Mutational analysis of a nanobody against a DUF3455 domain-containing protein

The target was a DUF3455 domain-containing protein: MQAHRTWSLGLVLILLAVQQQSALPEDFPGMAVPENSAIVLAVAADGVQIYESKPNPSGGMQWSLKAPEAELKSASGDVLGRHTAGPSWILNDGSAIVGSLPPLKNVAAPGSISWLLLAVKAKSGSGTLDKVDYVMRVATDGGLAPADLPTAEGETVKVKYHAIYIFLRKF

The starting nanobody, numbered sequentially rather than by an antibody scheme, was: QVQLQESGGGLVQAGGSLRLSCAASGSISGSTSFGWYRQAPGKQRELVAVILLRVTLYADSVKGRFTISRDNAKNTVYLQMDSLRPEDTAVYYCNAAEEGVKEYDYWGQGTQVTVSS

All structures and binding effects described here were predicted by computation, and none was measured experimentally.

Mutant 1. With G30R, predicted binding was comparable to that of the starting design, which remained the reference. Binder Gly30, in CDR1, had only grazed target Ala75, and arginine found no lasting partner. Binder Leu57 also lost its contact with target Phe28, at no evident cost.

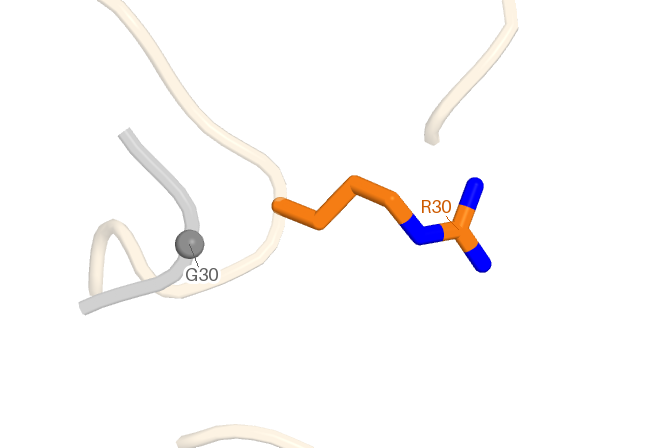
G30R, with the old binder laid onto the new pose, the old side chain gray and the new one orange; target residues, blue in other close-ups, are too distant to appear. Each close-up shows one of several predicted models, with close polar atoms joined by dashes; the text follows the consensus of the predictions, so the two can differ.

Mutant 2. The L57V mutant was predicted to bind far less strongly. Binder Leu57, in CDR2, had rested against a hydrophobic cluster of target Phe28, Val33 and Met136, and with valine no reliable complex was modelled. Valine is shorter and branches nearer the backbone, so it probably could not fill the same space.

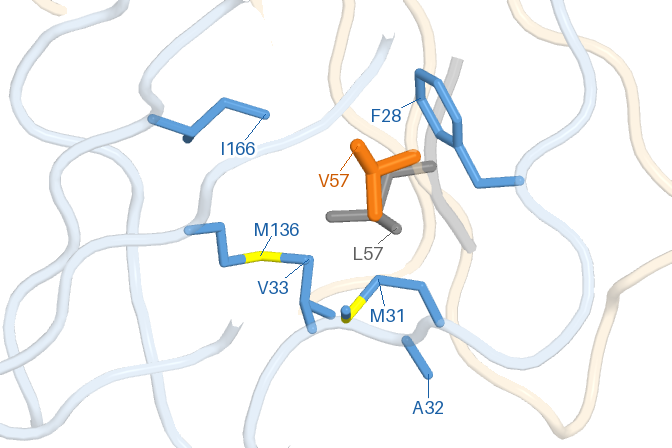
L57V among target Phe28, Val33, Met136 and Ile166.

Mutant 3. When the binder took on S31T/L52N, its modelled engagement with the target was severely impaired. Binder Ser31 (CDR1) had lain against target Ala75, and binder Leu52 (CDR2) against target Ala42 and Ile166. The mutant had no dependable placement. A polar amide would suit that nonpolar surface poorly, although neither mutation was tested alone.

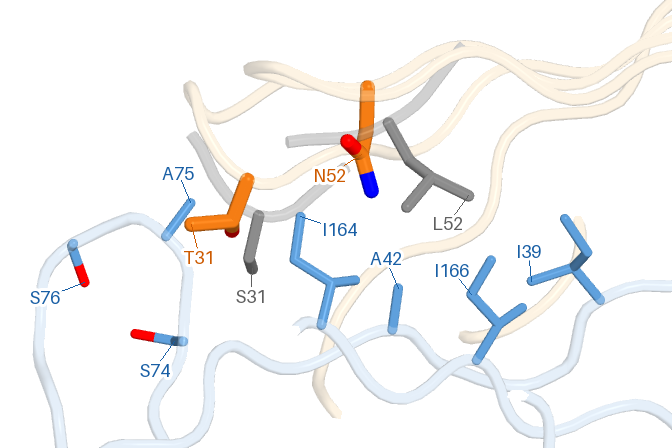
S31T/L52N laid onto the reference pose, near target Ala42, Ala75 and Ile166.

Mutant 4. T56P/D105Y was expected to leave the binder far less able to bind. Binder Thr56 (CDR2) had hydrogen-bonded to the backbone of target Glu26, and binder Asp105 (CDR3) had formed a salt bridge with target Arg169. No convincing complex emerged. Proline cannot donate a hydrogen bond and tyrosine carries no charge, so either mutation could have been responsible.

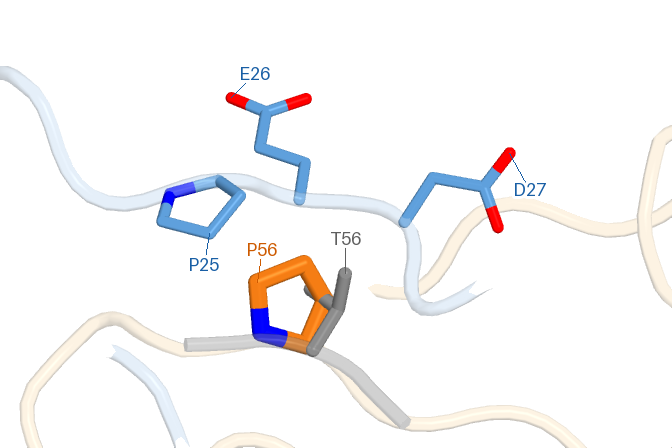
T56P beside target Pro25, Glu26 and Asp27.

Mutant 5. With S31M, binding was predicted to be poorer. Binder Ser31 had touched target Ala75, whereas methionine made no stable contact, perhaps because the longer side chain did not fit there. A new backbone hydrogen bond between binder Thr56 and target Glu26 apparently did not compensate.

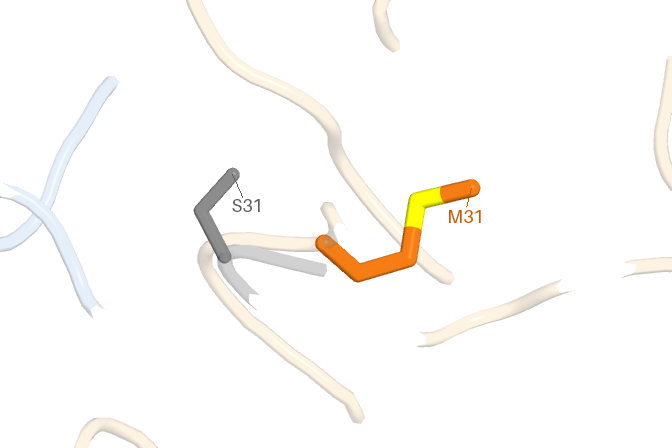
S31M, with the old binder laid onto the new pose and no target residue near enough to draw.

Mutant 6. The S33N/K102R mutant was predicted to bind about as strongly as the reference, and was not kept. Binder position 33 (CDR1) had no persistent partner before or after. In CDR3, Lys102 had brushed target Gly127 and Thr128, and arginine brushed only Thr128. These conservative changes probably had little to disturb.

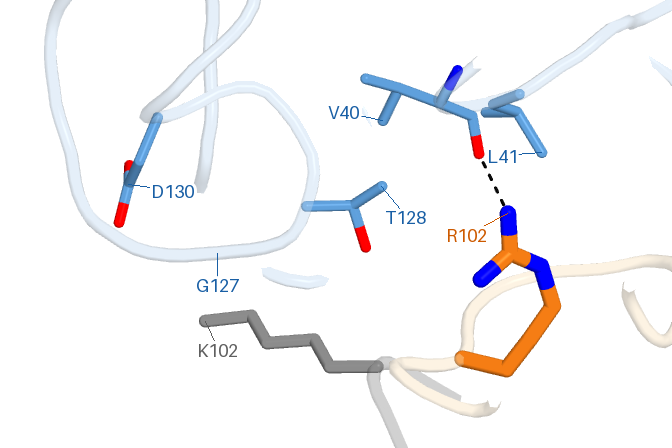
K102R near target Gly127, Thr128 and Asp130.

Mutant 7. When the binder acquired L57I/D105Y, its computed engagement was greatly weakened. Binder Leu57 had contacted target Phe28, Val33 and Met136, and binder Asp105 had paired with target Arg169, but the mutant could not be placed reliably. Isoleucine branches near the backbone, as valine does, which suggested that shape mattered at position 57. The effect of D105Y could not be separated out, however.

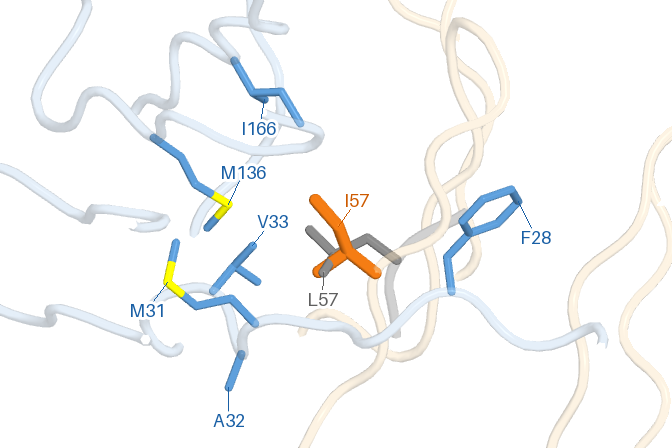
L57I among target Phe28, Val33, Met136 and Ile166.

Mutant 8. I51P was predicted to make the binder much less capable of binding. Binder Ile51 (CDR2) had held no consistent contact with the target, so lost contacts did not explain why the mutant lacked a credible binding mode. Proline may have distorted the backbone between binder Val50 and Leu52, both of which touched the target.

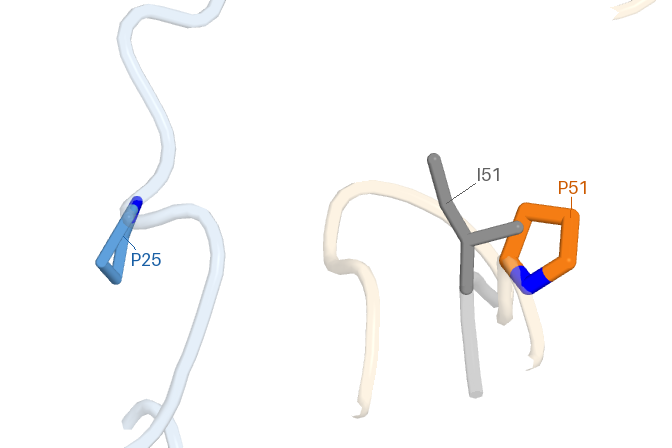
I51P near target Pro25.

Mutant 9. With L57V/Y58R, binding was expected to be far poorer. In CDR2, Leu57 had occupied the target's hydrophobic cluster, while Tyr58 had only skimmed target Asp27, Ala32 and Val33. The modelled complex became uncertain. L57V alone had been enough for such a loss, and the neighbouring arginine did not rescue it.

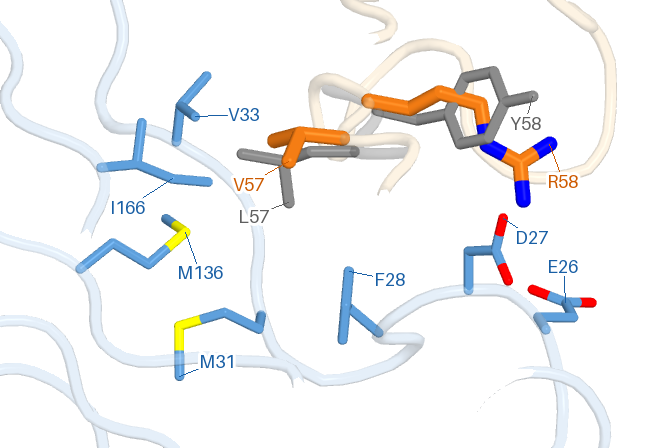
L57V/Y58R with target Asp27, Phe28, Val33 and Met136.

Mutant 10. The G30D mutant was computed to bind much less strongly. Binder Gly30 had made only a glancing contact with target Ala75, yet the mutant had no well-defined position on the target. The contacts did not account for this. Since arginine had been tolerated, aspartate's charge or its effect on loop shape was a likelier cause than the loss of glycine itself.

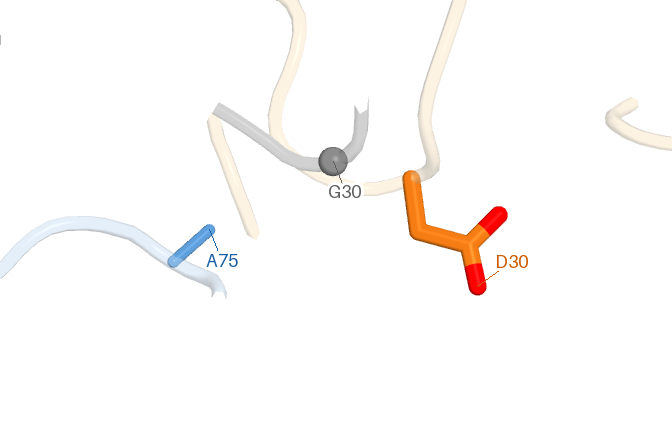
G30D laid onto the reference pose, near target Ala75.

Mutant 11. When the binder took on A59P/D105Q, its predicted engagement was greatly enhanced, and this mutant became the reference. Binder Ala59 (CDR2) had scarcely reached target Ala32 and Val33, whereas proline packed against target Val33 and Glu35. Binder Gln105 gave up the salt bridge to target Arg169 and only grazed target Ile39 and Val40. The whole binder also shifted: its Glu46 gained a hydrogen bond to the backbone of target Asn36, its Asp60 backbone bonded to target Glu35, and its Val55 met target Trp115. In exchange, binder Tyr37 and Arg45 left target Phe171, and binder Leu52 left target Ala42. The rigid proline ring may have set the adjoining backbone against the target, but the gain could not be assigned to either mutation alone.

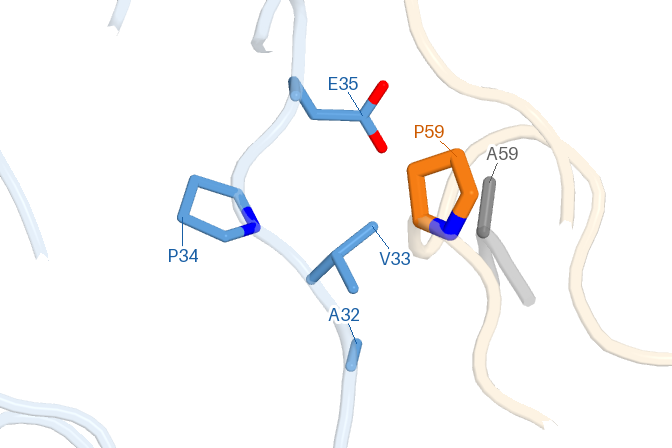
A59P beside target Ala32, Val33, Pro34 and Glu35.

Mutant 12. V55T was expected to leave the binder better able to bind, and it was carried into the reference. At this CDR2 position, valine and threonine both lay against target Trp115, so the contacts did not explain the gain. Threonine keeps valine's shape while replacing a methyl with a hydroxyl, which might suit a partly exposed site.

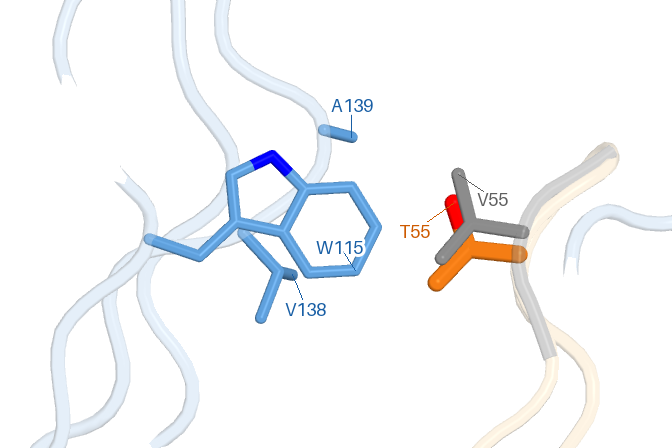
V55T with target Trp115, Val138 and Ala139.

Mutant 13. With I51H/L57F, predicted binding was far poorer. In the reference, binder Ile51 now touched target Pro25, and binder Leu57 touched target Val33 and Met136. The mutant gave no trustworthy complex. Phenylalanine may have been too bulky for its site, or histidine too polar a replacement for isoleucine.

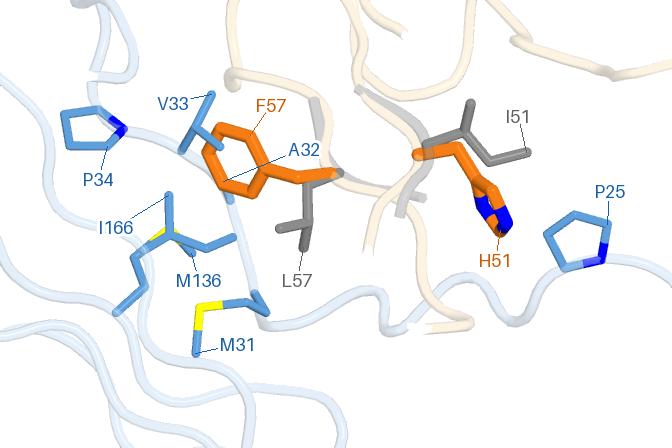
I51H/L57F laid onto the reference pose, with target Pro25, Val33 and Met136.

Mutant 14. The P59Y mutant was predicted to bind far more weakly. Binder Pro59 had fitted against target Val33 and Glu35, and with tyrosine the binder's placement became doubtful. A large aromatic group probably could not substitute for a compact ring that also restrained the backbone.

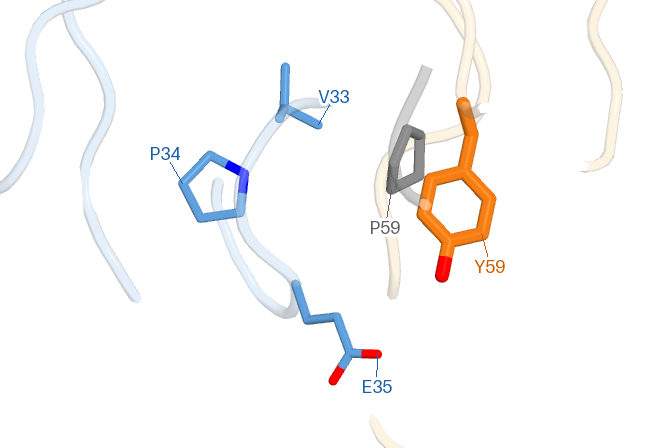
P59Y beside target Val33, Pro34 and Glu35.

Mutant 15. When the binder acquired P59K, its modelled engagement was severely impaired. Lysine replaced proline's packing against target Val33 and Glu35 with a salt bridge to that glutamate, and binder Asp60 gained contact with target Ala32. However, binder Arg54 and Thr56 lost hydrogen bonds to the backbone of target Glu26, and Thr56 also parted from target Pro25. Together with P59Y, this suggested that proline helped align CDR2 in a way that one charge pair could not replace.

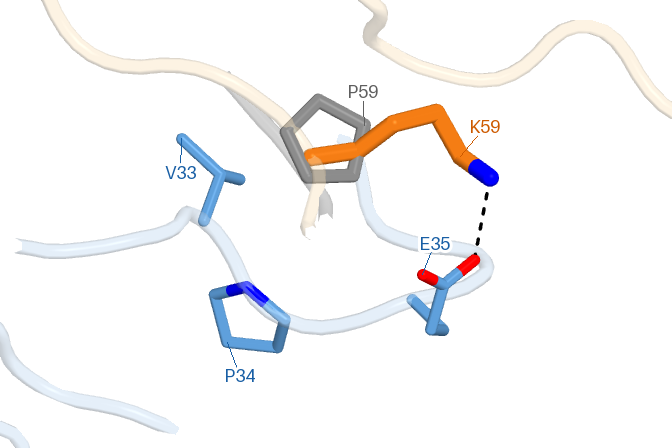
P59K beside target Val33, Pro34 and Glu35.

Mutant 16. I51V/K102I was predicted to leave the binder less able to bind. Shortening binder Ile51 removed its contact with target Pro25, and binder Leu57 lost target Met136. Binder Lys102 had rested on target Thr128, whereas isoleucine lay against target Val40 and Leu41. The losses in CDR2 may have outweighed this new hydrophobic contact, though the mutations were not tested separately.

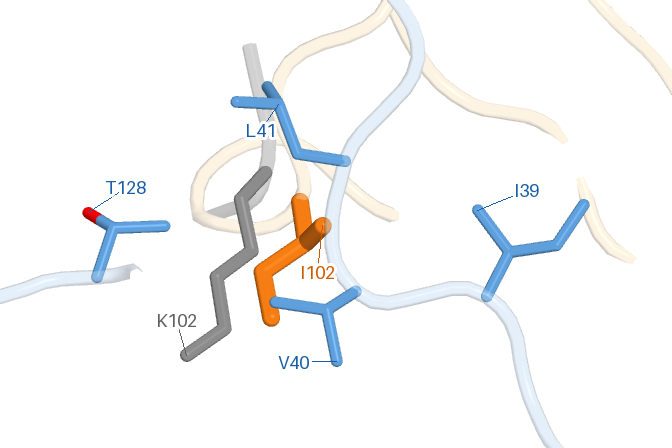
K102I with target Ile39, Val40, Leu41 and Thr128.

Mutant 17. With E99L, binding was predicted to be better, and the mutation was kept. Binder Glu99 (CDR3) had packed against target Ala75 and shared a backbone hydrogen bond with it. Leucine retained both interactions and added contacts with target Ala42, Val43 and Ile164, while binder Leu52 also reached Ile164. This nonpolar patch probably accepted leucine more readily than a carboxylate, which is costly to bury.

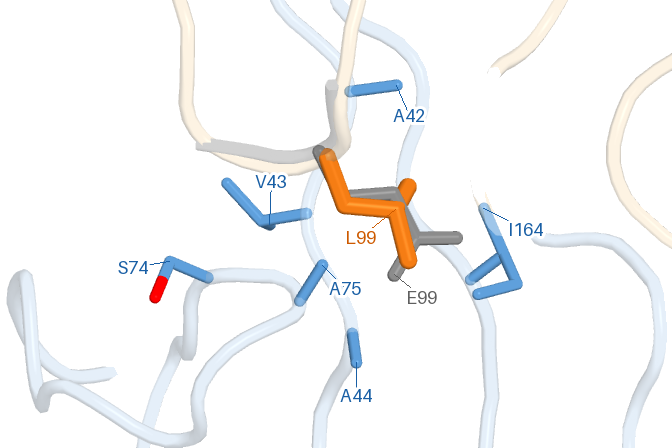
E99L among target Ala42, Val43, Ala75 and Ile164.

The best design, V55T/A59P/E99L/D105Q, had a confidently modelled interface and was predicted to bind far better than the starting nanobody. Its sequence was: QVQLQESGGGLVQAGGSLRLSCAASGSISGSTSFGWYRQAPGKQRELVAVILLRTTLYPDSVKGRFTISRDNAKNTVYLQMDSLRPEDTAVYYCNAAELGVKEYQYWGQGTQVTVSS

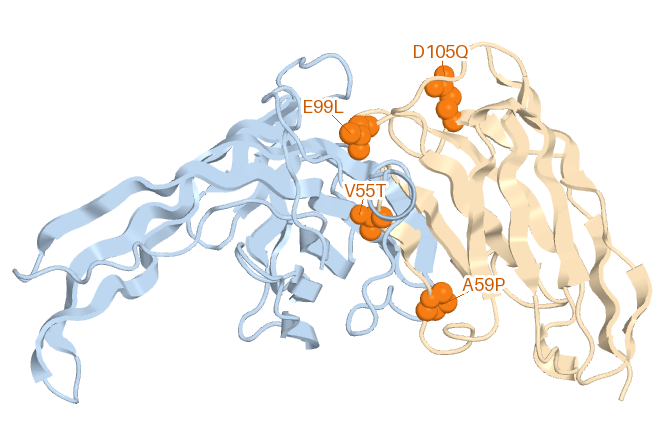
The final complex, with the target pale blue, the binder pale orange and the side chains changed by V55T/A59P/E99L/D105Q as orange spheres.

Overall, the predictions favored a binder that covered the target's nonpolar patches with closely fitting aliphatic side chains. These were binder Leu57 against target Met31, Val33 and Met136, binder Ile51 against target Pro25, and binder Leu99 against target Ala42, Val43, Ala75 and Ile164, with binder Leu52 alongside. Binder Tyr37, Leu47, Val50 and Tyr104 gathered around target Ile39, although their importance was not tested.

The predictions also favored a CDR2 aligned for backbone hydrogen bonds, from binder Arg54 and Thr56 to target Glu26 and from binder Tyr58 to target Val33. In the binder, proline was strongly preferred to tyrosine or lysine at position 59, and threonine was preferred to valine at 55. Salt bridges were a poor guide, since the best design lacked the one at binder position 105 and a new one at 59 accompanied a large predicted loss. The clearest binder residues to avoid were aspartate at 30, methionine at 31, proline at 51, valine at 57, and tyrosine or lysine at 59. Other replacements at 51, 52, 56 and 57, like Ile102 and Tyr105, were disfavored in double mutants, so their individual effects remained uncertain.